Nanobody design against a Psychromonas DUF5062 family protein

The target is a DUF5062 family protein from Psychromonas: MKKIKNESQLLQHAIKLGAAYAVKRGYAGIDSTTSVKDKQECIYRLLVQDKLITPLNEADENTANIRHKLVIWIMKNLPADHSLLK

The starting nanobody, numbered sequentially along its chain: EVQLVESGGGLVQPGRSLTLSCAASGFKVSSRSMGWYRQAPGKQRELVAAILAIITYYADSVKGRFTISRDNAKNSIYLQMNSLRPEDTALYYCAAEKDRYSDELYWGQGTQVTVSS

In silico complex, binder last:
Amino acid sequence: MKKIKNESQLLQHAIKLGAAYAVKRGYAGIDSTTSVKDKQECIYRLLVQDKLITPLNEADENTANIRHKLVIWIMKNLPADHSLLK
Amino acid sequence: EVQLVESGGGLVQPGRSLTLSCAASGFKVSSRSMGWYRQAPGKQRELVAAILAIITYYADSVKGRFTISRDNAKNSIYLQMNSLRPEDTALYYCAAEKDRYSDELYWGQGTQVTVSS
Repeated sequence: MKKIKNESQLLQHAIKLGAAYAVKRGYAGIDSTTSVKDKQECIYRLLVQDKLITPLNEADENTANIRHKLVIWIMKNLPADHSLLK
Repeated sequence: EVQLVESGGGLVQPGRSLTLSCAASGFKVSSRSMGWYRQAPGKQRELVAAILAIITYYADSVKGRFTISRDNAKNSIYLQMNSLRPEDTALYYCAAEKDRYSDELYWGQGTQVTVSS
């Protein structure tokens, strides 16, 4: 898996935007008590369901690979001049 | 083989409650997006509630009255329906995604809910 600059900060942004997207889609259940792992999983599943990202093969569907998918997704959805992409 | 079997429907008075059950076989309910749909006579089937990992969706007409839940040990999902109204009268269907690559759903046979005086 190739290394991505600012990956942890990009993940934090992906979770923030993914949670906001879930609310826009009418989903509830993410709050301050929700683990990072659970947030990643439900955001990933929603993005796949909405065809915004392609699903991982079932054998590769682990926490690290889900995290990577979300990081790639957010990089495509930030402005090109965003500080995290520099 | 995937099967979804709904139960718990019936005739009830307005303001009362019902719990619908959907027993799944052929897959783990924890592994798929699932939901409850309903279809009233002469109307299109509509999504009532959905559960996707830890997040839930409710149609505006049922928010605050209906609750979807999942029991992984019983491999089932439920719809708790409180404060029932005549407009909730419909055939209620359990549904599950077939796979992560298509829009197709598995459907149960439906269970009738009738809310009338």

Every structure and binding outcome here is computed, and none is measured.

1. Predicted binding after the nanobody mutation R32->E is far weaker. R32, in CDR1, only grazes target R45, and the variant has no reliable placement on the target. An acid near an arginine might look attractive, so this marginal contact does not explain the loss.

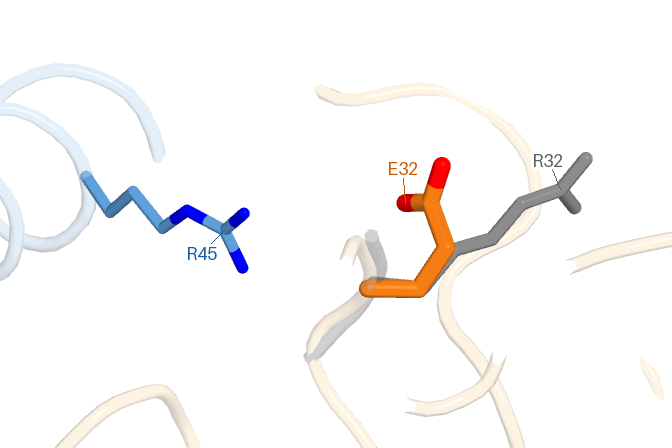
R32->E beside target R45, laid onto the earlier pose, with the old side chain gray, the new one orange and the target blue. Only one of the repeated predictions is pictured each time, with dashes for its possible hydrogen bonds; a bond that most other predictions lack is treated as absent in the text.

2. With T56->V and S102->D, the binder is expected to hold the target far less firmly. T56 in CDR2 makes a backbone-to-backbone hydrogen bond with target A28, while S102 in CDR3 has no stable contact. Valine could in principle keep that bond, but the pose becomes uncertain, and neither mutation can be singled out.

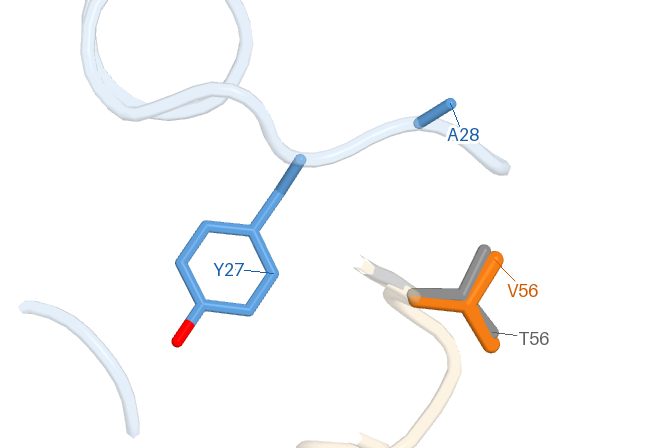
T56->V laid onto the earlier pose, with target Y27 and A28.

3. The I54->F variant is judged far worse in predicted binding than the current lead, still the starting design. I54 in CDR2 rests against target I30, D38 and C42. With phenylalanine no convincing complex forms, perhaps because the ring is too bulky for this spot.

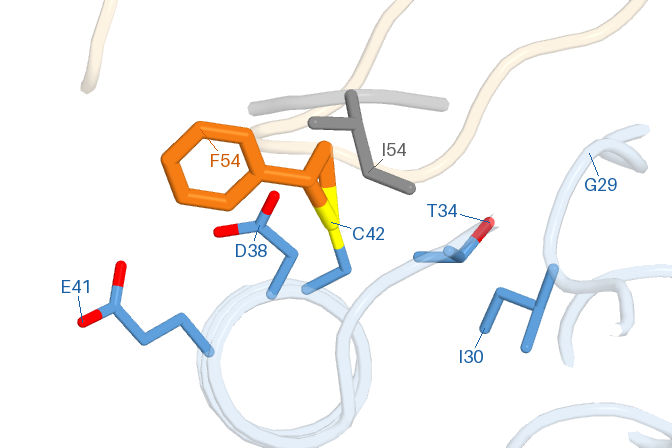
I54->F among target I30, T34, D38 and C42.

4. According to the model, R32->K, L52->I and I54->K together greatly decrease binding. In the current lead, L52 in CDR2 lies against target Y27, R45 and L46; the variant's contacts cannot be assigned. Burying a lysine beside target I30 and C42 is one plausible cost, though it is not tested alone.

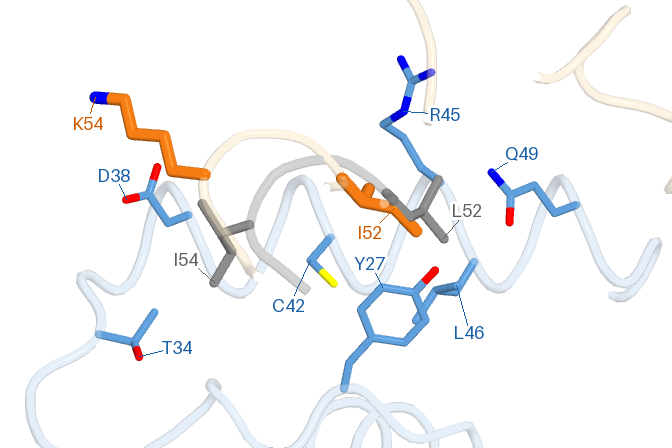
L52->I and I54->K with target Y27, D38, C42, R45 and L46.

5. Y57->D is predicted to destabilize the complex severely. The CDR2 tyrosine covers target G26 and Y27, and with aspartate the binder finds no dependable pose. A short, acidic side chain probably cannot replace that packing.

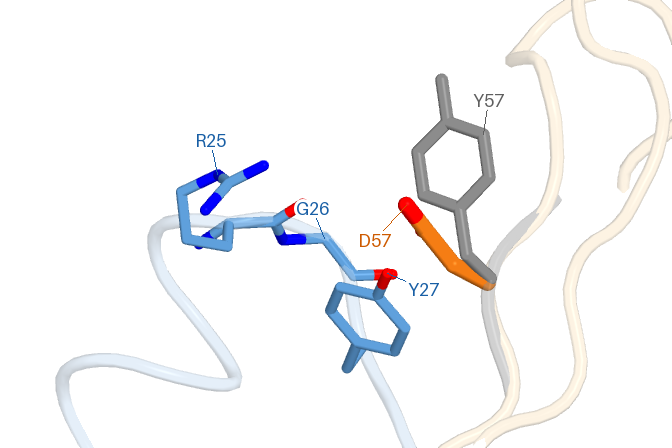
Y57->D laid onto the earlier pose, with target R25, G26 and Y27.

6. Computed binding after S31->D and I54->H is much weaker. S31 in CDR1 only brushes target R45, whereas I54 packs against three target residues. The variant's placement is unresolved. A poorly fitting ring at 54 would echo variant 3, but the new acid may also contribute.

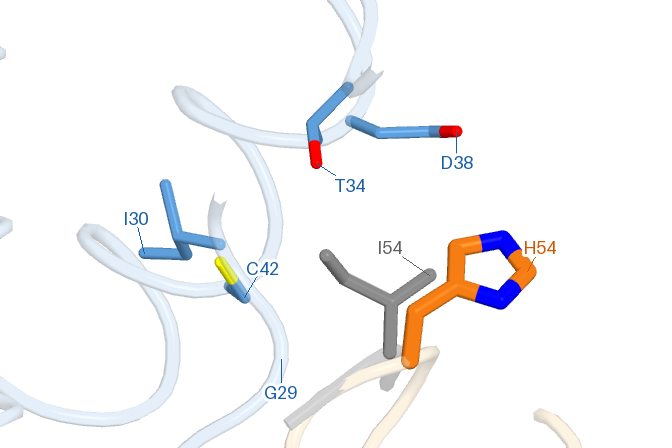
I54->H laid onto the earlier pose, with target I30, D38 and C42.

7. With A53->V and Y57->I, the modelled binder holds the target far less firmly. A53 in CDR2 sits against target E41 and C42, and Y57 against target G26 and Y27. No clear pose remains. Either new side chain, branching close to the backbone, might fit badly.

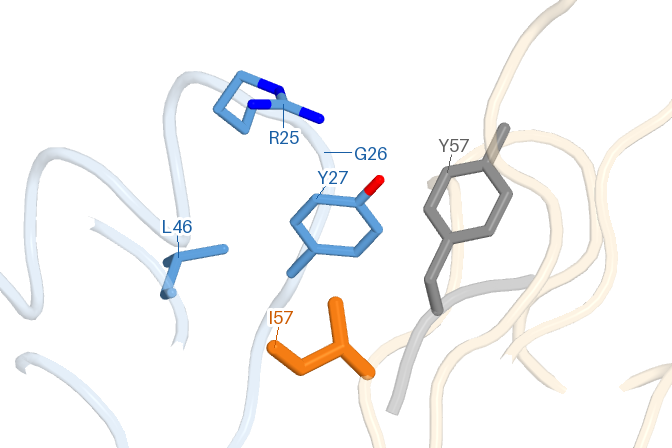
Y57->I with target R25, G26, Y27 and L46.

8. The I55->L variant is judged better in predicted binding and becomes the current lead. In CDR2, I55 touches target Y27, A28, G29, I30 and C42. Leucine trades target loop residues A28 and G29 for the helical A22 and L46, suggesting that its shape reaches further into a hydrophobic pocket. Elsewhere, binder S33 gains a hydrogen bond to target Q49, and binder R100 gains one to the backbone of target L56. Binder L52, A53 and R100 lose their packing against target Y27, E41 and P55, respectively.

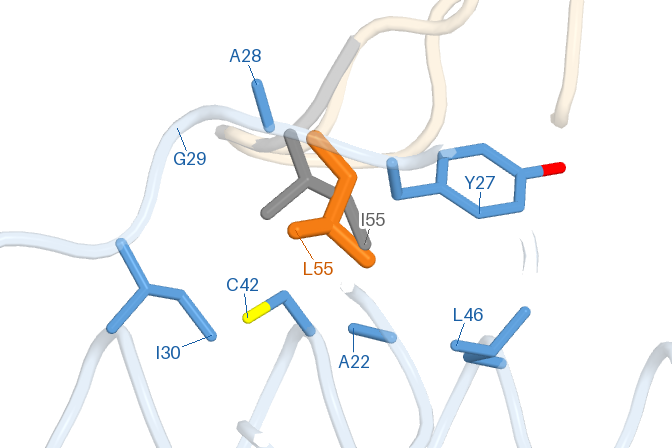
I55->L among target A22, Y27, I30, C42 and L46.

9. In the model, S31->K, R100->A and Y101->L decrease binding. In CDR3, R100 gives up a salt bridge to target E61 and its bond to target L56; alanine instead touches target P55 and bonds through its backbone to target K51. L101 retains the tyrosine's contact with target P55 but not its backbone bond to K51. Binder K31 pairs with target E61, yet sits near the like-charged target R45. Losing the arginine's interactions may outweigh the gains.

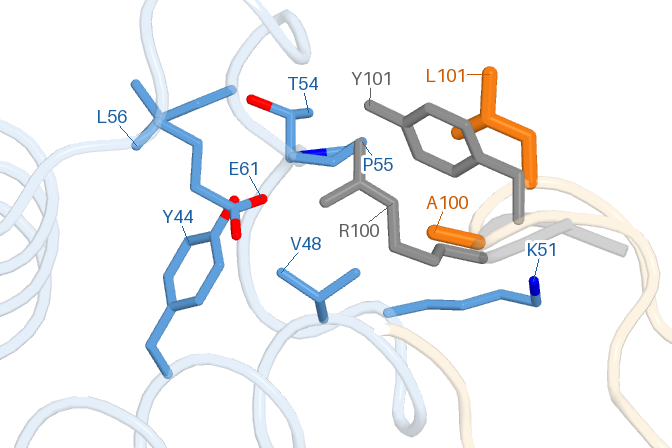
R100->A and Y101->L with target K51, P55, L56 and E61.

10. S31->K, I54->L and Y101->L are predicted to stabilize the complex, and all three are carried forward. K31, like serine, only skims target R45. L54 keeps target D38 and C42 but leaves I30, and L101 keeps target P55 but drops the bond to K51. Binder R100 regains target P55, while binder L55 loses target A22. Comparison with variant 9 points to keeping R100, adding L54 or both, though the contacts give no clear reason for the gain.

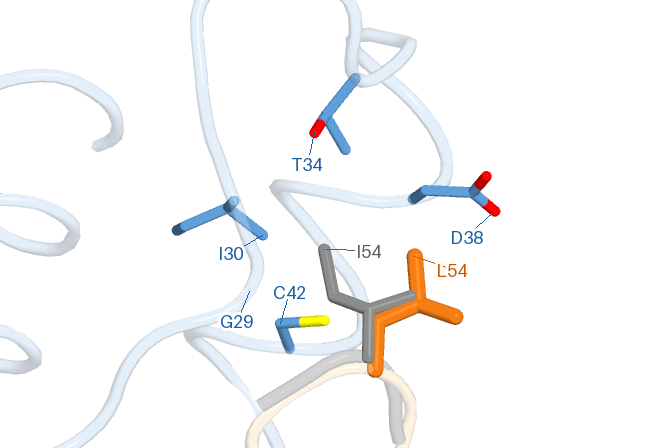
I54->L with target I30, T34, D38 and C42.

11. Predicted binding after L55->F and R100->L is far weaker. The variant cannot be placed with confidence. Phenylalanine may crowd the pocket formed by target Y27, I30, C42 and L46, and leucine cannot reproduce the arginine's side-chain bonds to target L56 and E61. Either could account for the loss.

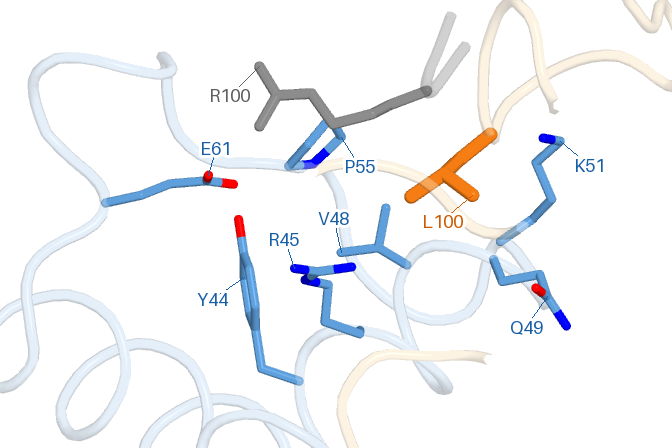
R100->L laid onto the earlier pose, with target V48, P55 and E61.

12. With L55->V, the binder is expected to hold the target much less firmly. Leucine spans target Y27, I30, C42 and L46, whereas valine yields no settled pose. Valine is probably too short to fill the pocket, despite being hydrophobic.

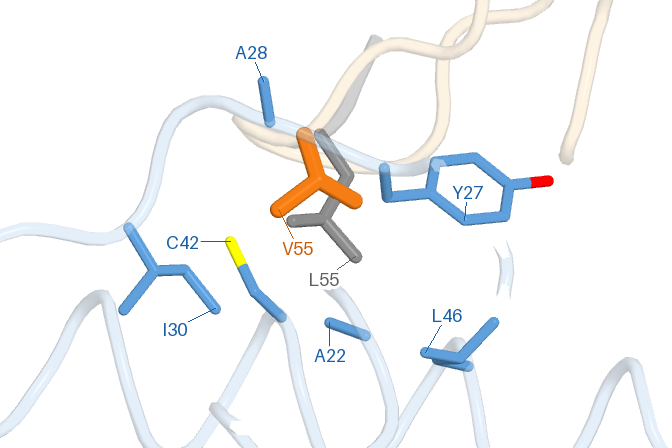
L55->V among target A22, Y27, I30, C42 and L46.

13. The variant with R32->K and Y57->K is judged better in predicted binding and becomes the current lead. Position 32 still only grazes target R45. K57 preserves the packing against target G26 and Y27 and adds a hydrogen bond to the backbone of target R25, despite that residue's like charge. Lysine's long stem may stand in for the ring while its tip supplies the bond, but the two mutations are not separated.

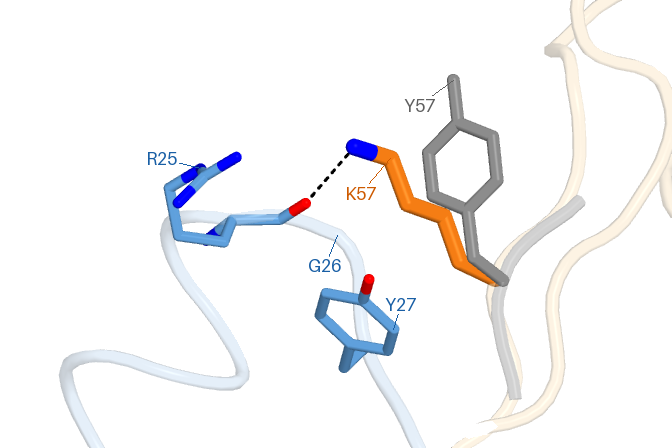
Y57->K with target R25, G26 and Y27.

14. According to the model, L55->M leaves binding essentially unaffected, so the current lead keeps leucine. Methionine retains target Y27, I30, C42 and L46 but misses A22, which L55 again touches in the current lead. Binder L52 regains target Y27. A flexible nonpolar chain of similar size appears to serve about as well.

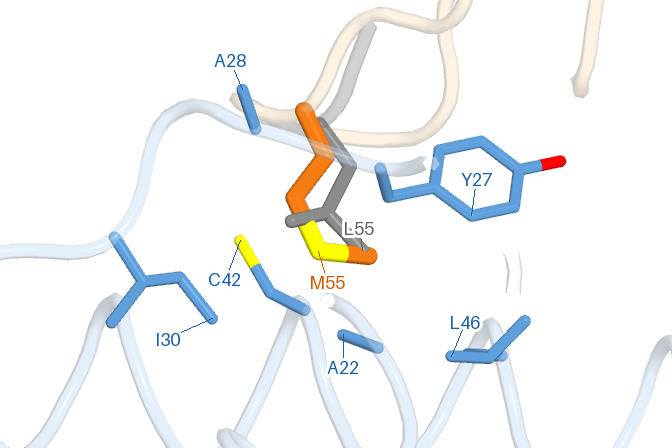
L55->M among target A22, Y27, I30, C42 and L46.

15. L52->D and A53->L are predicted to destabilize the complex greatly. D52 forms a salt bridge with target R45 but loses target L46, and L53 extends beyond target C42 to E41 and R45. Binder E97 also pairs with target R45, and binder L54 reaches target I30. However, binder S33 loses its bond to target Q49, and binder R100 its contact with target V48. The new interactions apparently fail to repay those lost.

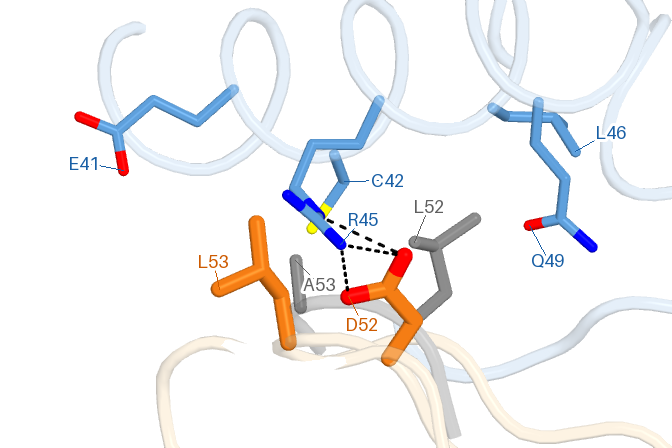
L52->D and A53->L with target E41, C42, R45 and L46.

16. Computed binding after K32->Y and T56->L is weaker. Y32 loses the lysine's faint contact with target R45, while L56 keeps the backbone hydrogen bond to target A28. These small differences leave the decline unexplained.

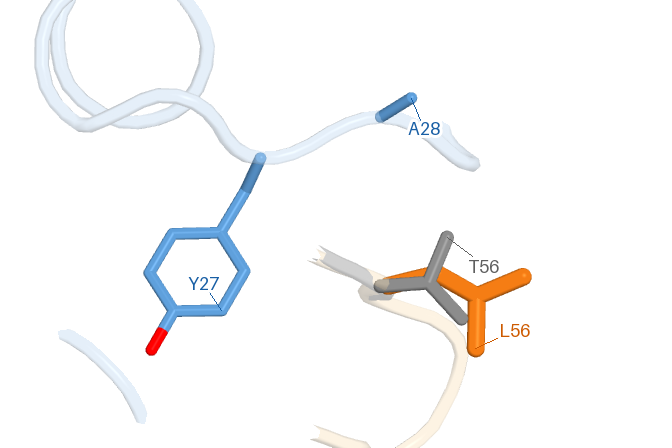
T56->L with target Y27 and A28.

17. With L52->E, the modelled binder holds the target far less firmly. Glutamate stays against target R45 and adds a salt bridge, and the backbone of binder K32 bonds to the same arginine, but contact with target L46 disappears. As with aspartate in variant 15, the likely cost is exchanging hydrophobic packing for a partly buried charge.

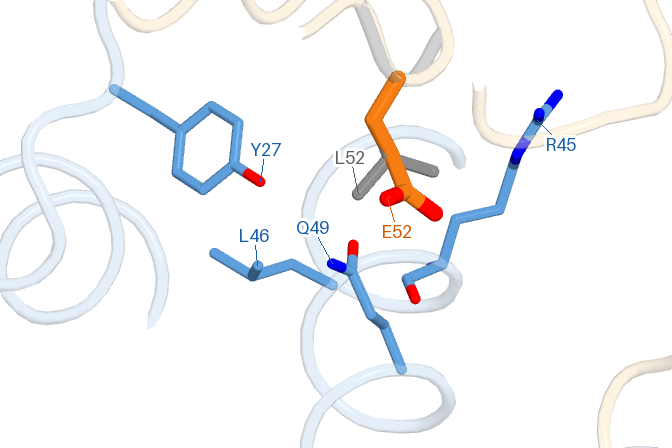
L52->E with target Y27, R45, L46 and Q49.

18. The variant with L55->K and S102->T is judged far worse in predicted binding. In the current lead, L55 sits among target A22, Y27, I30, C42 and L46, while S102 scarcely reaches target K51. No trustworthy pose emerges. A charge in the hydrophobic pocket is the likelier cause, though it is not isolated.

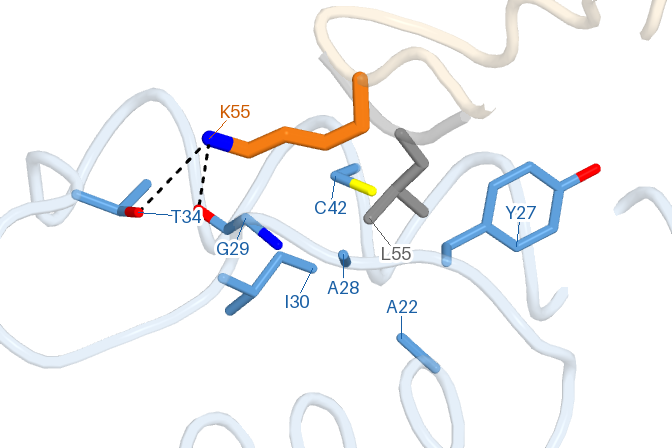
L55->K among target A22, Y27, I30 and C42.

The best design overall is variant 13, which carries S31->K, R32->K, I54->L, I55->L, Y57->K and Y101->L and is predicted to bind far better than the start, with a confidently modelled interface: EVQLVESGGGLVQPGRSLTLSCAASGFKVSKKSMGWYRQAPGKQRELVAAILALLTKYADSVKGRFTISRDNAKNSIYLQMNSLRPEDTALYYCAAEKDRLSDELYWGQGTQVTVSS

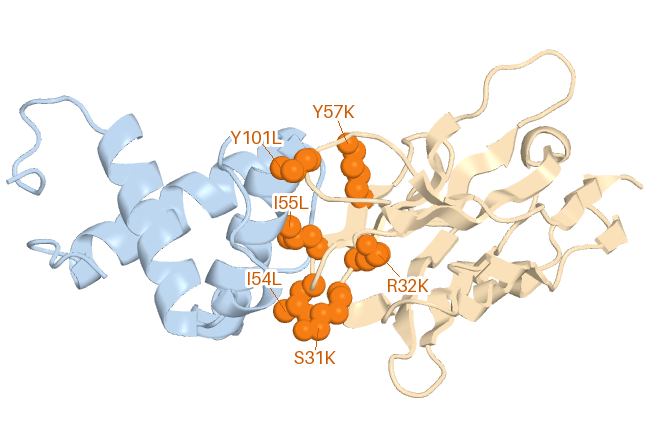
The final complex, with the target pale blue, the binder pale orange and side chains that differ from the start as orange spheres.

The predictions favor a binder whose CDR2 lays aliphatic side chains on the target surface around Y27, I30, C42 and L46. Binder position 55 has the clearest preference: leucine or methionine does best, isoleucine less well and valine poorly. Leucines at 52 and 54 flank a small A53, and the backbone of T56 bonds to target A28. Position 57 appears to need a side chain long enough to cover target G26 and Y27, as lysine and tyrosine do.

Around this core, the favored design keeps binder R100 against target V48, P55, L56 and E61, binder L101 on target P55, and binder D103 paired with target K51. In CDR1, S30 and S33 hydrogen-bond to target R45 and Q49, respectively.

The predictions disfavor acids at binder positions 32, 52 and 57, even where a salt bridge to target R45 forms, and phenylalanine at 54. Histidine or lysine at 54, phenylalanine or lysine at 55 and the removal of R100 also look risky, although each appears only alongside other mutations.